# Fitting a minibinder to thioredoxin

How does a small helical protein hold on to a surface that mixes greasy and polar chemistry? This site on thioredoxin sets methionine and leucine side chains among glycines, amides and an acid, so a binder must cover nonpolar surface while accommodating neighbours that are at home in water.

The target sequence is: MTEAIEHVYDVLGSKIENEVEAGKRYFLKLEKNNCGQCLMLGMAIAEYVEDEKSIKVISANIDDPAFTGPTGNRDLFDAVLADDIRAFPTLLLMEGETVLSRHTGVLTEDDLHDIAKGDS

The starting binder, 83 residues long, is: HRRLLRTRVLELTIDANGEPLRIYFPDLGLRIDARRPESPEERFIVEFFRFLLADPGDIDLLMRYFSDPSFVERFMRFARAQQ

Structure prediction before any mutation:
Amino acid sequence: MTEAIEHVYDVLGSKIENEVEAGKRYFLKLEKNNCGQCLMLGMAIAEYVEDEKSIKVISANIDDPAFTGPTGNRDLFDAVLADDIRAFPTLLLMEGETVLSRHTGVLTEDDLHDIAKGDS
Amino acid sequence: HRRLLRTRVLELTIDANGEPLRIYFPDLGLRIDARRPESPEERFIVEFFRFLLADPGDIDLLMRYFSDPSFVERFMRFARAQQ
Repeated sequence: MTEAIEHVYDVLGSKIENEVEAGKRYFLKLEKNNCGQCLMLGMAIAEYVEDEKSIKVISANIDDPAFTGPTGNRDLFDAVLADDIRAFPTLLLMEGETVLSRHTGVLTEDDLHDIAKGDS
Repeated sequence: HRRLLRTRVLELTIDANGEPLRIYFPDLGLRIDARRPESPEERFIVEFFRFLLADPGDIDLLMRYFSDPSFVERFMRFARAQQ
């Protein structure tokens, strides 16, 4: 888990730092292309962010060239994710590089509210 | 050759290749020819069902969620917002 999350954070670190205030929690949505459940989770997230402005949702698509790079480093990327993150979508509640909780599959807007408050 | 998935609020016809063919929302009077969607909203809806149908494990999820009229209303709002 730690190595895969570190890789995701290495790839997305500047985006996270630009969008998330230091010390604030955020959601990290791990998704892939051609993924119906990822679209359904996106529906719940769209509803959630209409009501909740204090917590950001950052999306990371494993099929984005940023993860595989121009050199085609897909085998390393797949090995890292296969060890820790095997189901898409996966939603992580994050604080910095620390995973506070992990959830897979389709979630409702109410689930997102419950997850966000469960560590407060 | 063709398969029909039916709930109170959705009729989904699937071709022999597992692709959506016709999508019908009875309560909305909305009929979509999946091979000739006529709007950006219809194109999104077709692609959504295509992705869900591509994974057989997602068919039960599709039937569960699209049996709920309130989910269909929220789904349509979401589809319009993707424009």

All structures and effects on binding described here come from a computer model and are not measurements. Each round makes one mutation in the parent sequence, the best design up to that point, and is judged against it.

## Round 1

What does L52R, in the binder's first helix, do to the complex? It is predicted to destabilize it severely. Leu52 rests against the target's Gly36 and Met40, whereas with arginine the model finds no reliable binding arrangement. A long, charged side chain is probably costly to bury on this nonpolar patch.

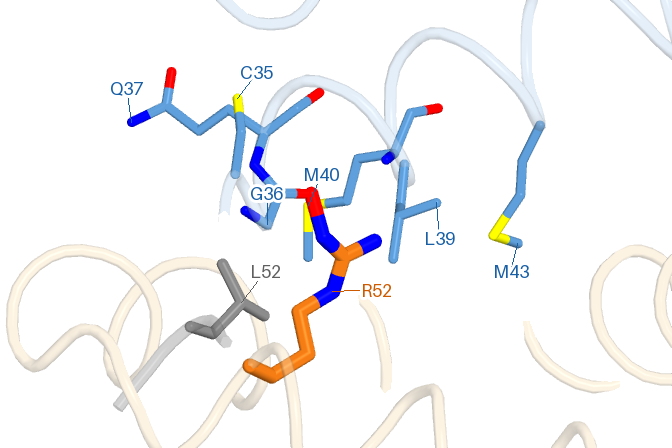
L52R near the target's Gly36, Leu39 and Met40, with the old side chain gray, the new one orange and target residues blue. These views use one predicted model apiece and draw its polar contacts as dashes; the description keeps to bonds found in a majority of the models.

## Round 2

How does F78M, in the third helix, fare? Predicted affinity falls. Phe78 covers the target's Gly42, Met43 and Ala46, but methionine retains only Met43. Elsewhere, the binder's Arg74 gains packing against target Glu47, while its Phe51 loses target Leu39. Glycine and alanine leave a shallow surface that a broad ring probably covers better than a slim chain.

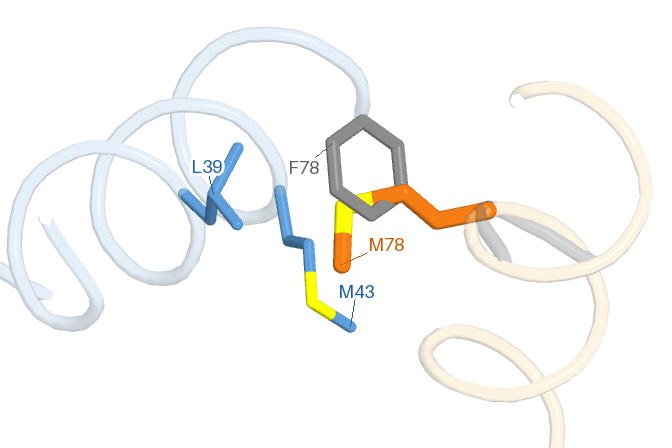
F78M beside the target's Leu39 and Met43, with the old binder superimposed on the new pose.

## Round 3

What about F78V at the same position? It comes out far behind in the prediction. Phenylalanine spans the target's Gly42, Met43 and Ala46, and with valine no dependable pose emerges. Both replacements are nonpolar, which suggests that size and reach matter here too.

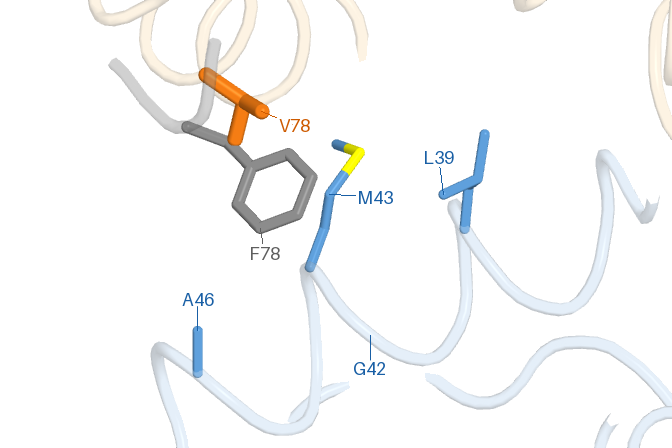
F78V with the target's Leu39, Gly42, Met43 and Ala46.

## Round 4

Does L61I, in the second helix, make a difference? Predicted affinity is essentially unchanged, so leucine stays. Leu61 touches the target's Gln37, and isoleucine adds Met40, while the binder's Arg77 forms a salt bridge with target Glu50. The additions bring no evident benefit, and these similarly sized, branched side chains appear interchangeable.

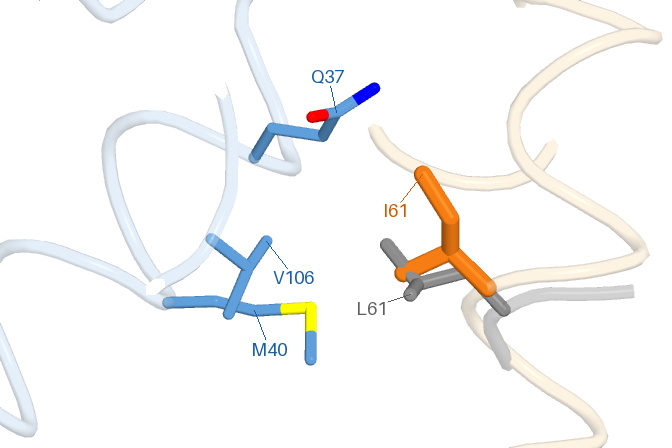
L61I with the target's Gln37, Met40 and Val106.

## Round 5

What follows from F51Y, in the first helix? It finishes about level in the prediction and is not adopted. Tyrosine keeps phenylalanine's packing against the target's Asn34 and Leu39 and adds a hydrogen bond to Asn34. That bond may simply replace one that each partner would otherwise make with water.

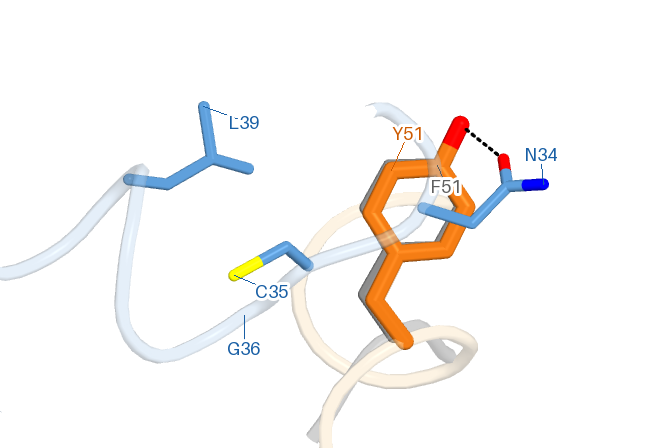
F51Y with the target's Asn34, Cys35, Gly36 and Leu39.

## Round 6

How does the complex respond to L52V? The modelled interaction gets weaker. Leucine lies against the target's Gly36 and Met40, but valine only grazes Gly36. Glycine has no side chain to meet the binder halfway, so the shorter valine probably leaves a gap.

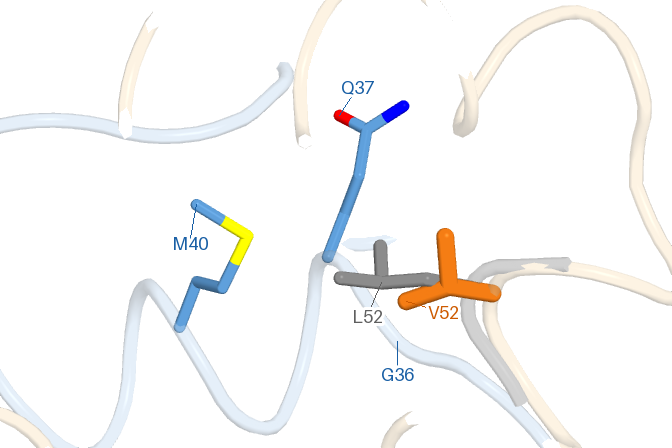
L52V with the target's Gly36, Gln37 and Met40.

## Round 7

What is the effect of D58E, in the second helix? The binder is less likely to bind, by the model. Aspartate and glutamate both hydrogen-bond to the target's Gln37 and pack against it, so the contacts do not explain the decline. The longer, more flexible glutamate may cost more to hold in place.

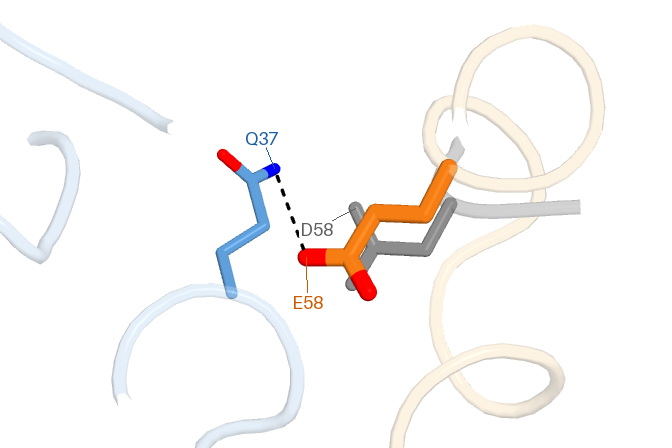
D58E beside the target's Gln37.

## Round 8

Where does F51I leave the design? It comes out ahead in the prediction and becomes the parent sequence. Isoleucine keeps phenylalanine's contacts with the target's Asn34 and Leu39 and also meets Cys35, although the binder's Asp58 stops packing against target Gln37. A compact, branched side chain plausibly nestles closer than a flat ring where the target's loop leads into its helix.

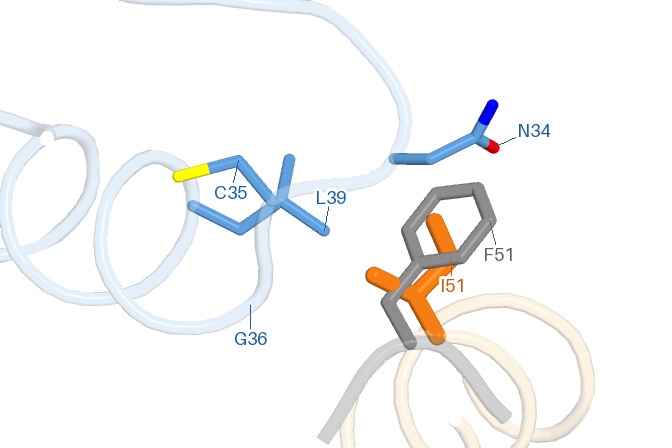
F51I with the target's Asn34, Cys35, Gly36 and Leu39.

## Round 9

What happens with R74S, in the third helix? Predicted affinity drops. Arg74 lies against the target's Met43 and forms a salt bridge with Glu47, whereas serine offers just a hydrogen bond to Glu47. The binder's Leu61 also loses target Met40. Arginine probably suits this boundary because it has a hydrocarbon stem for the methionine and a positive tip for the acid.

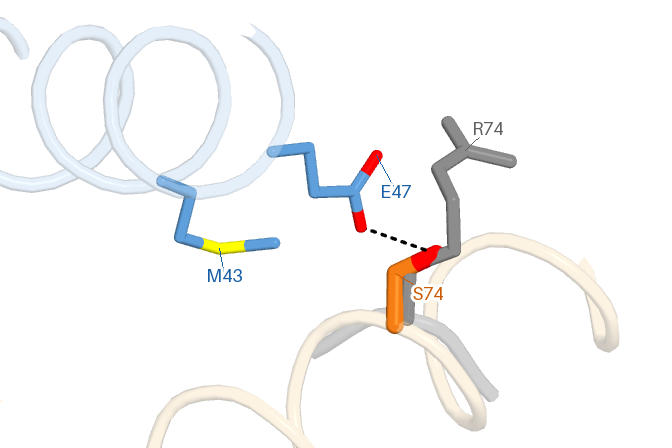
R74S with the target's Met43 and Glu47.

## Round 10

How does L52F compare? The modelled interaction is about as strong as before, and leucine is retained. In this parent sequence Leu52 touches only the target's Gly36. Phenylalanine reaches Met40 as well, but the binder's Leu61 loses its own contact with that methionine. The position seems to accept a larger nonpolar group, with one contact traded for another.

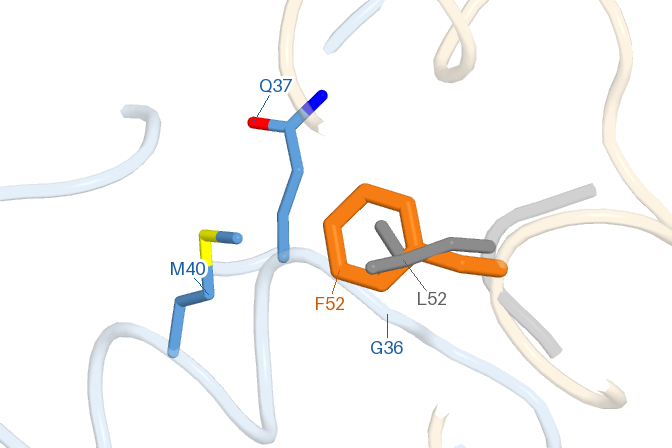
L52F with the target's Gly36, Gln37 and Met40.

## Round 11

What does D58T do? It is predicted to destabilize the complex. Aspartate hydrogen-bonds to the target's Gln37, which threonine hardly reaches, and the binder's Phe48 loses target Met40. The binder's Asp55 gains a hydrogen bond to the backbone of target Gly36, and its Arg74 gains packing on target Glu47, but these apparently do not compensate. Threonine's neutral hydroxyl seems a poor substitute for the carboxylate.

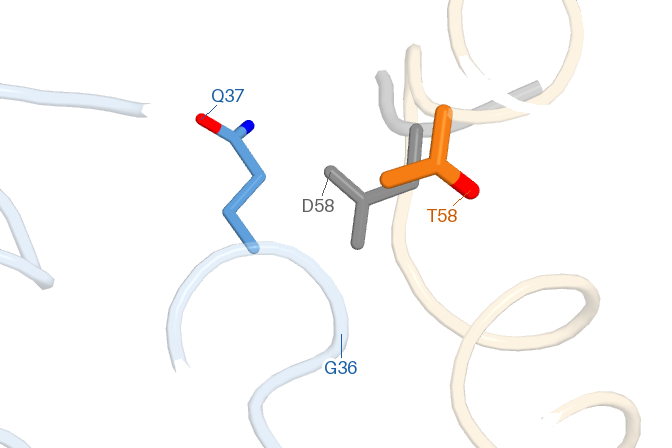
D58T with the target's Gly36 and Gln37.

## Round 12

What is the result of I51D? It falls behind in the prediction. Isoleucine contacts the target's Asn34, Cys35 and Leu39, while aspartate keeps only Asn34. The binder's Asp58 regains packing against target Gln37, but the likely larger effect is that a small, charged group cannot cover the nonpolar cysteine and leucine.

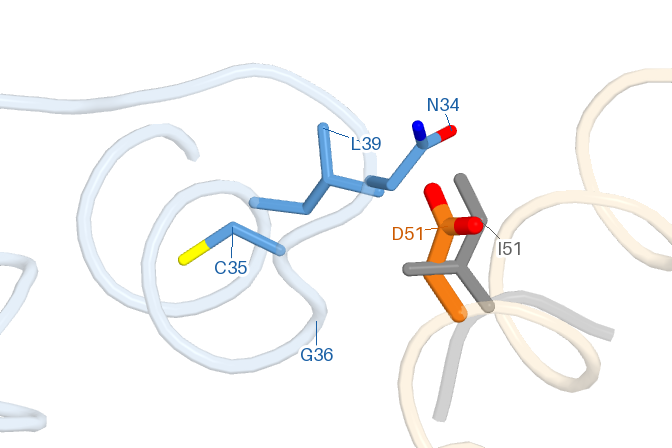
I51D with the target's Asn34, Cys35, Gly36 and Leu39.

## Round 13

How does the model treat L61F? Predicted affinity falls. In this parent sequence Leu61 touches the target's Gln37, Met40 and Val106. Phenylalanine gives up Met40, while the binder's Arg74 gains packing on target Glu47. A rigid ring may fit the space among these residues less well than a branched chain.

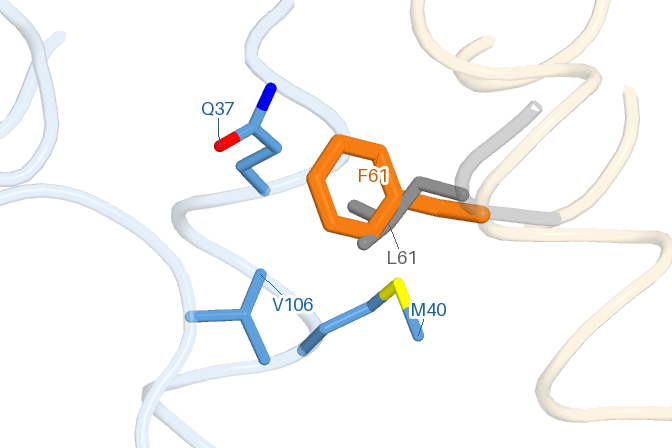
L61F with the target's Gln37, Met40 and Val106.

## Round 14

Does R77K, in the third helix, change anything? Predicted affinity holds roughly steady, so arginine remains. Arg77 has no lasting contact with the target, whereas lysine forms a salt bridge with target Glu50. As in round 4, pairing with this acid brings no clear gain, perhaps because water screens charges at the edge of the interface.

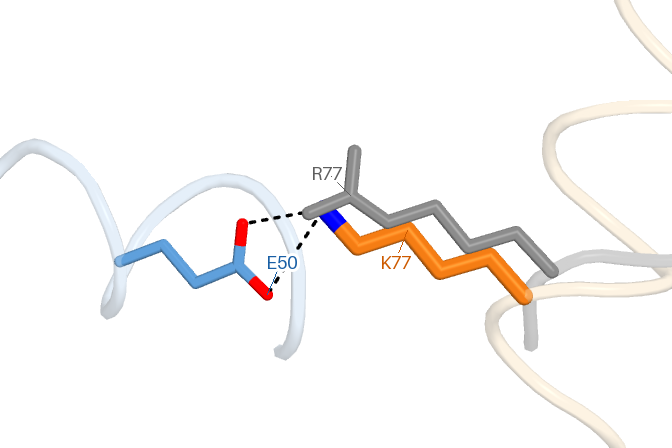
R77K beside the target's Glu50.

## Round 15

How does D58E behave now that the binder carries Ile51? The modelled interaction again gets weaker. This time glutamate rests against the target's Gln37 without making aspartate's hydrogen bond. Since it also loses in round 7 with the bond intact, the likelier common cause is that the longer side chain fits this spot poorly.

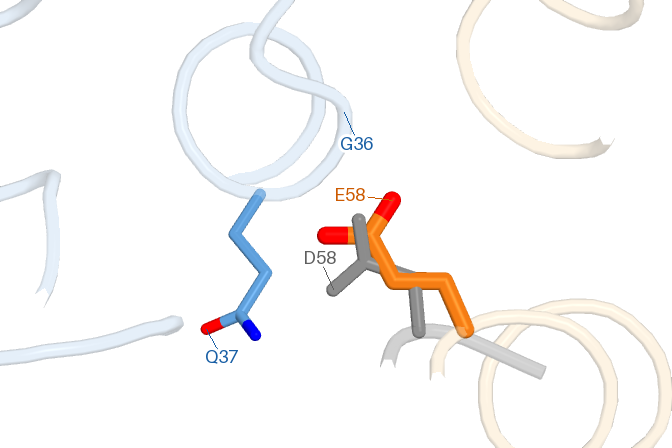
D58E with the target's Gly36 and Gln37.

## Round 16

What comes of L61Y? By the model, binding becomes less likely. Tyrosine keeps leucine's contacts with the target's Gln37 and Val106 but loses Met40, just as phenylalanine does. The shared pattern points to the ring's shape as the difficulty, and the hydroxyl finds no hydrogen bond to the target to offset it.

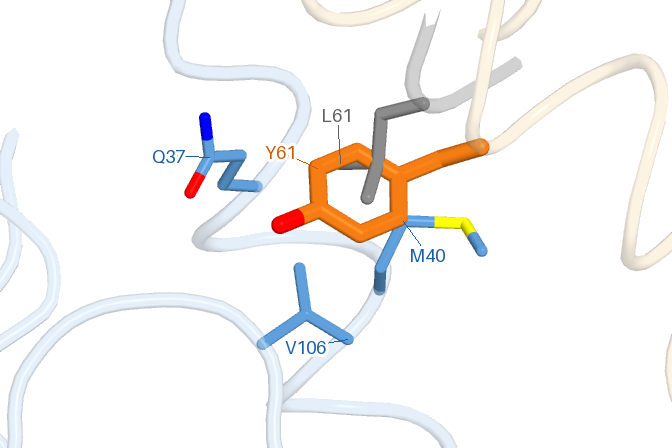
L61Y with the target's Gln37, Met40 and Val106.

## Round 17

And what of L61K? Predicted affinity falls sharply. Of leucine's partners on the target, lysine retains Gln37 and loses both Met40 and Val106. It probably pays twice, by giving up nonpolar packing and by bringing a charge to a place with no acid to pair with.

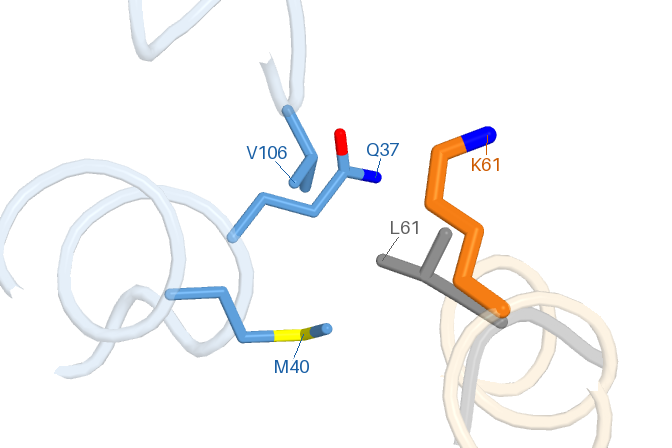
L61K with the target's Gln37, Met40 and Val106.

## Round 18

What does F71Y, in the third helix, do? It is predicted to stabilize the complex and becomes the parent sequence. Phe71 touches the target's Met40 and Met43, and tyrosine keeps only Met43, while the binder's Arg74 gains packing on target Glu47. That same gain appears in losing rounds, and the hydroxyl makes no hydrogen bond to the target, so the contacts leave this improvement unexplained.

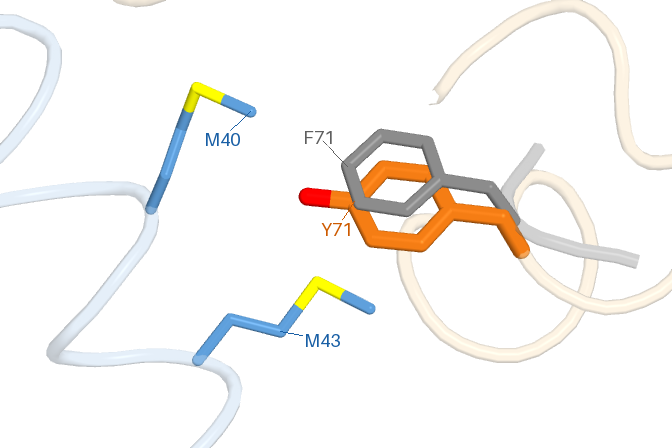
F71Y with the target's Met40 and Met43.

## Round 19

How does L61M turn out? It comes out behind in the prediction, so leucine stays. Here Leu61 touches the target's Gln37 and Met40. Methionine keeps both and adds Val106, but the binder's Ile51 loses target Leu39. Touching Met40 is evidently not enough, and a flexible, unbranched chain may seat the binder less well than leucine or isoleucine.

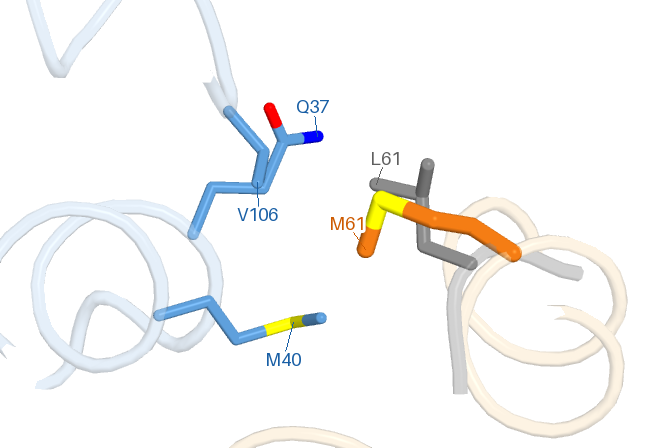
L61M with the target's Gln37, Met40 and Val106.

## What the predictions favor

The best design carries F51I+F71Y, and it comes out far ahead of the starting binder in the prediction, with a confidently modelled interface.

Its sequence is: HRRLLRTRVLELTIDANGEPLRIYFPDLGLRIDARRPESPEERFIVEFFRILLADPGDIDLLMRYFSDPSYVERFMRFARAQQ

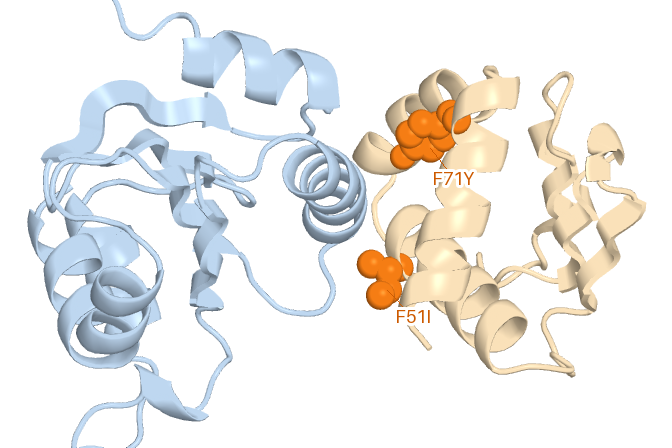
The whole final complex, with the target pale blue, the binder pale orange and the side chains that differ from the start as orange spheres.

The predictions favor close nonpolar coverage of the target helix bearing Leu39, Met40 and Met43. Binder position 51 does best with isoleucine, which meets the target's Asn34, Cys35 and Leu39. Position 52 needs a hydrophobic side chain long enough to lie on target Gly36, such as leucine or phenylalanine. Position 61 prefers leucine or isoleucine beside target Gln37 and Met40. Position 78 wants phenylalanine's broad ring across target Gly42, Met43 and Ala46, and position 71 favors tyrosine over phenylalanine next to that same methionine. The binder's Phe48, Tyr65 and Phe75 complete the nonpolar face, though no round tests them.

Among the polar contacts, the model favors a short aspartate at binder position 58 for target Gln37 and a long, positive arginine at 74 for target Glu47. An extra hydrogen bond to target Asn34 or a salt bridge to target Glu50 brings no clear predicted benefit.

The changes to avoid, by these predictions, are charged side chains at binder positions 51, 52 and 61, smaller ones at 52, 74 and 78, glutamate or threonine at 58, and rings or methionine at 61. This target appears to reward side chains that match its local shape and polarity more than it rewards added contacts.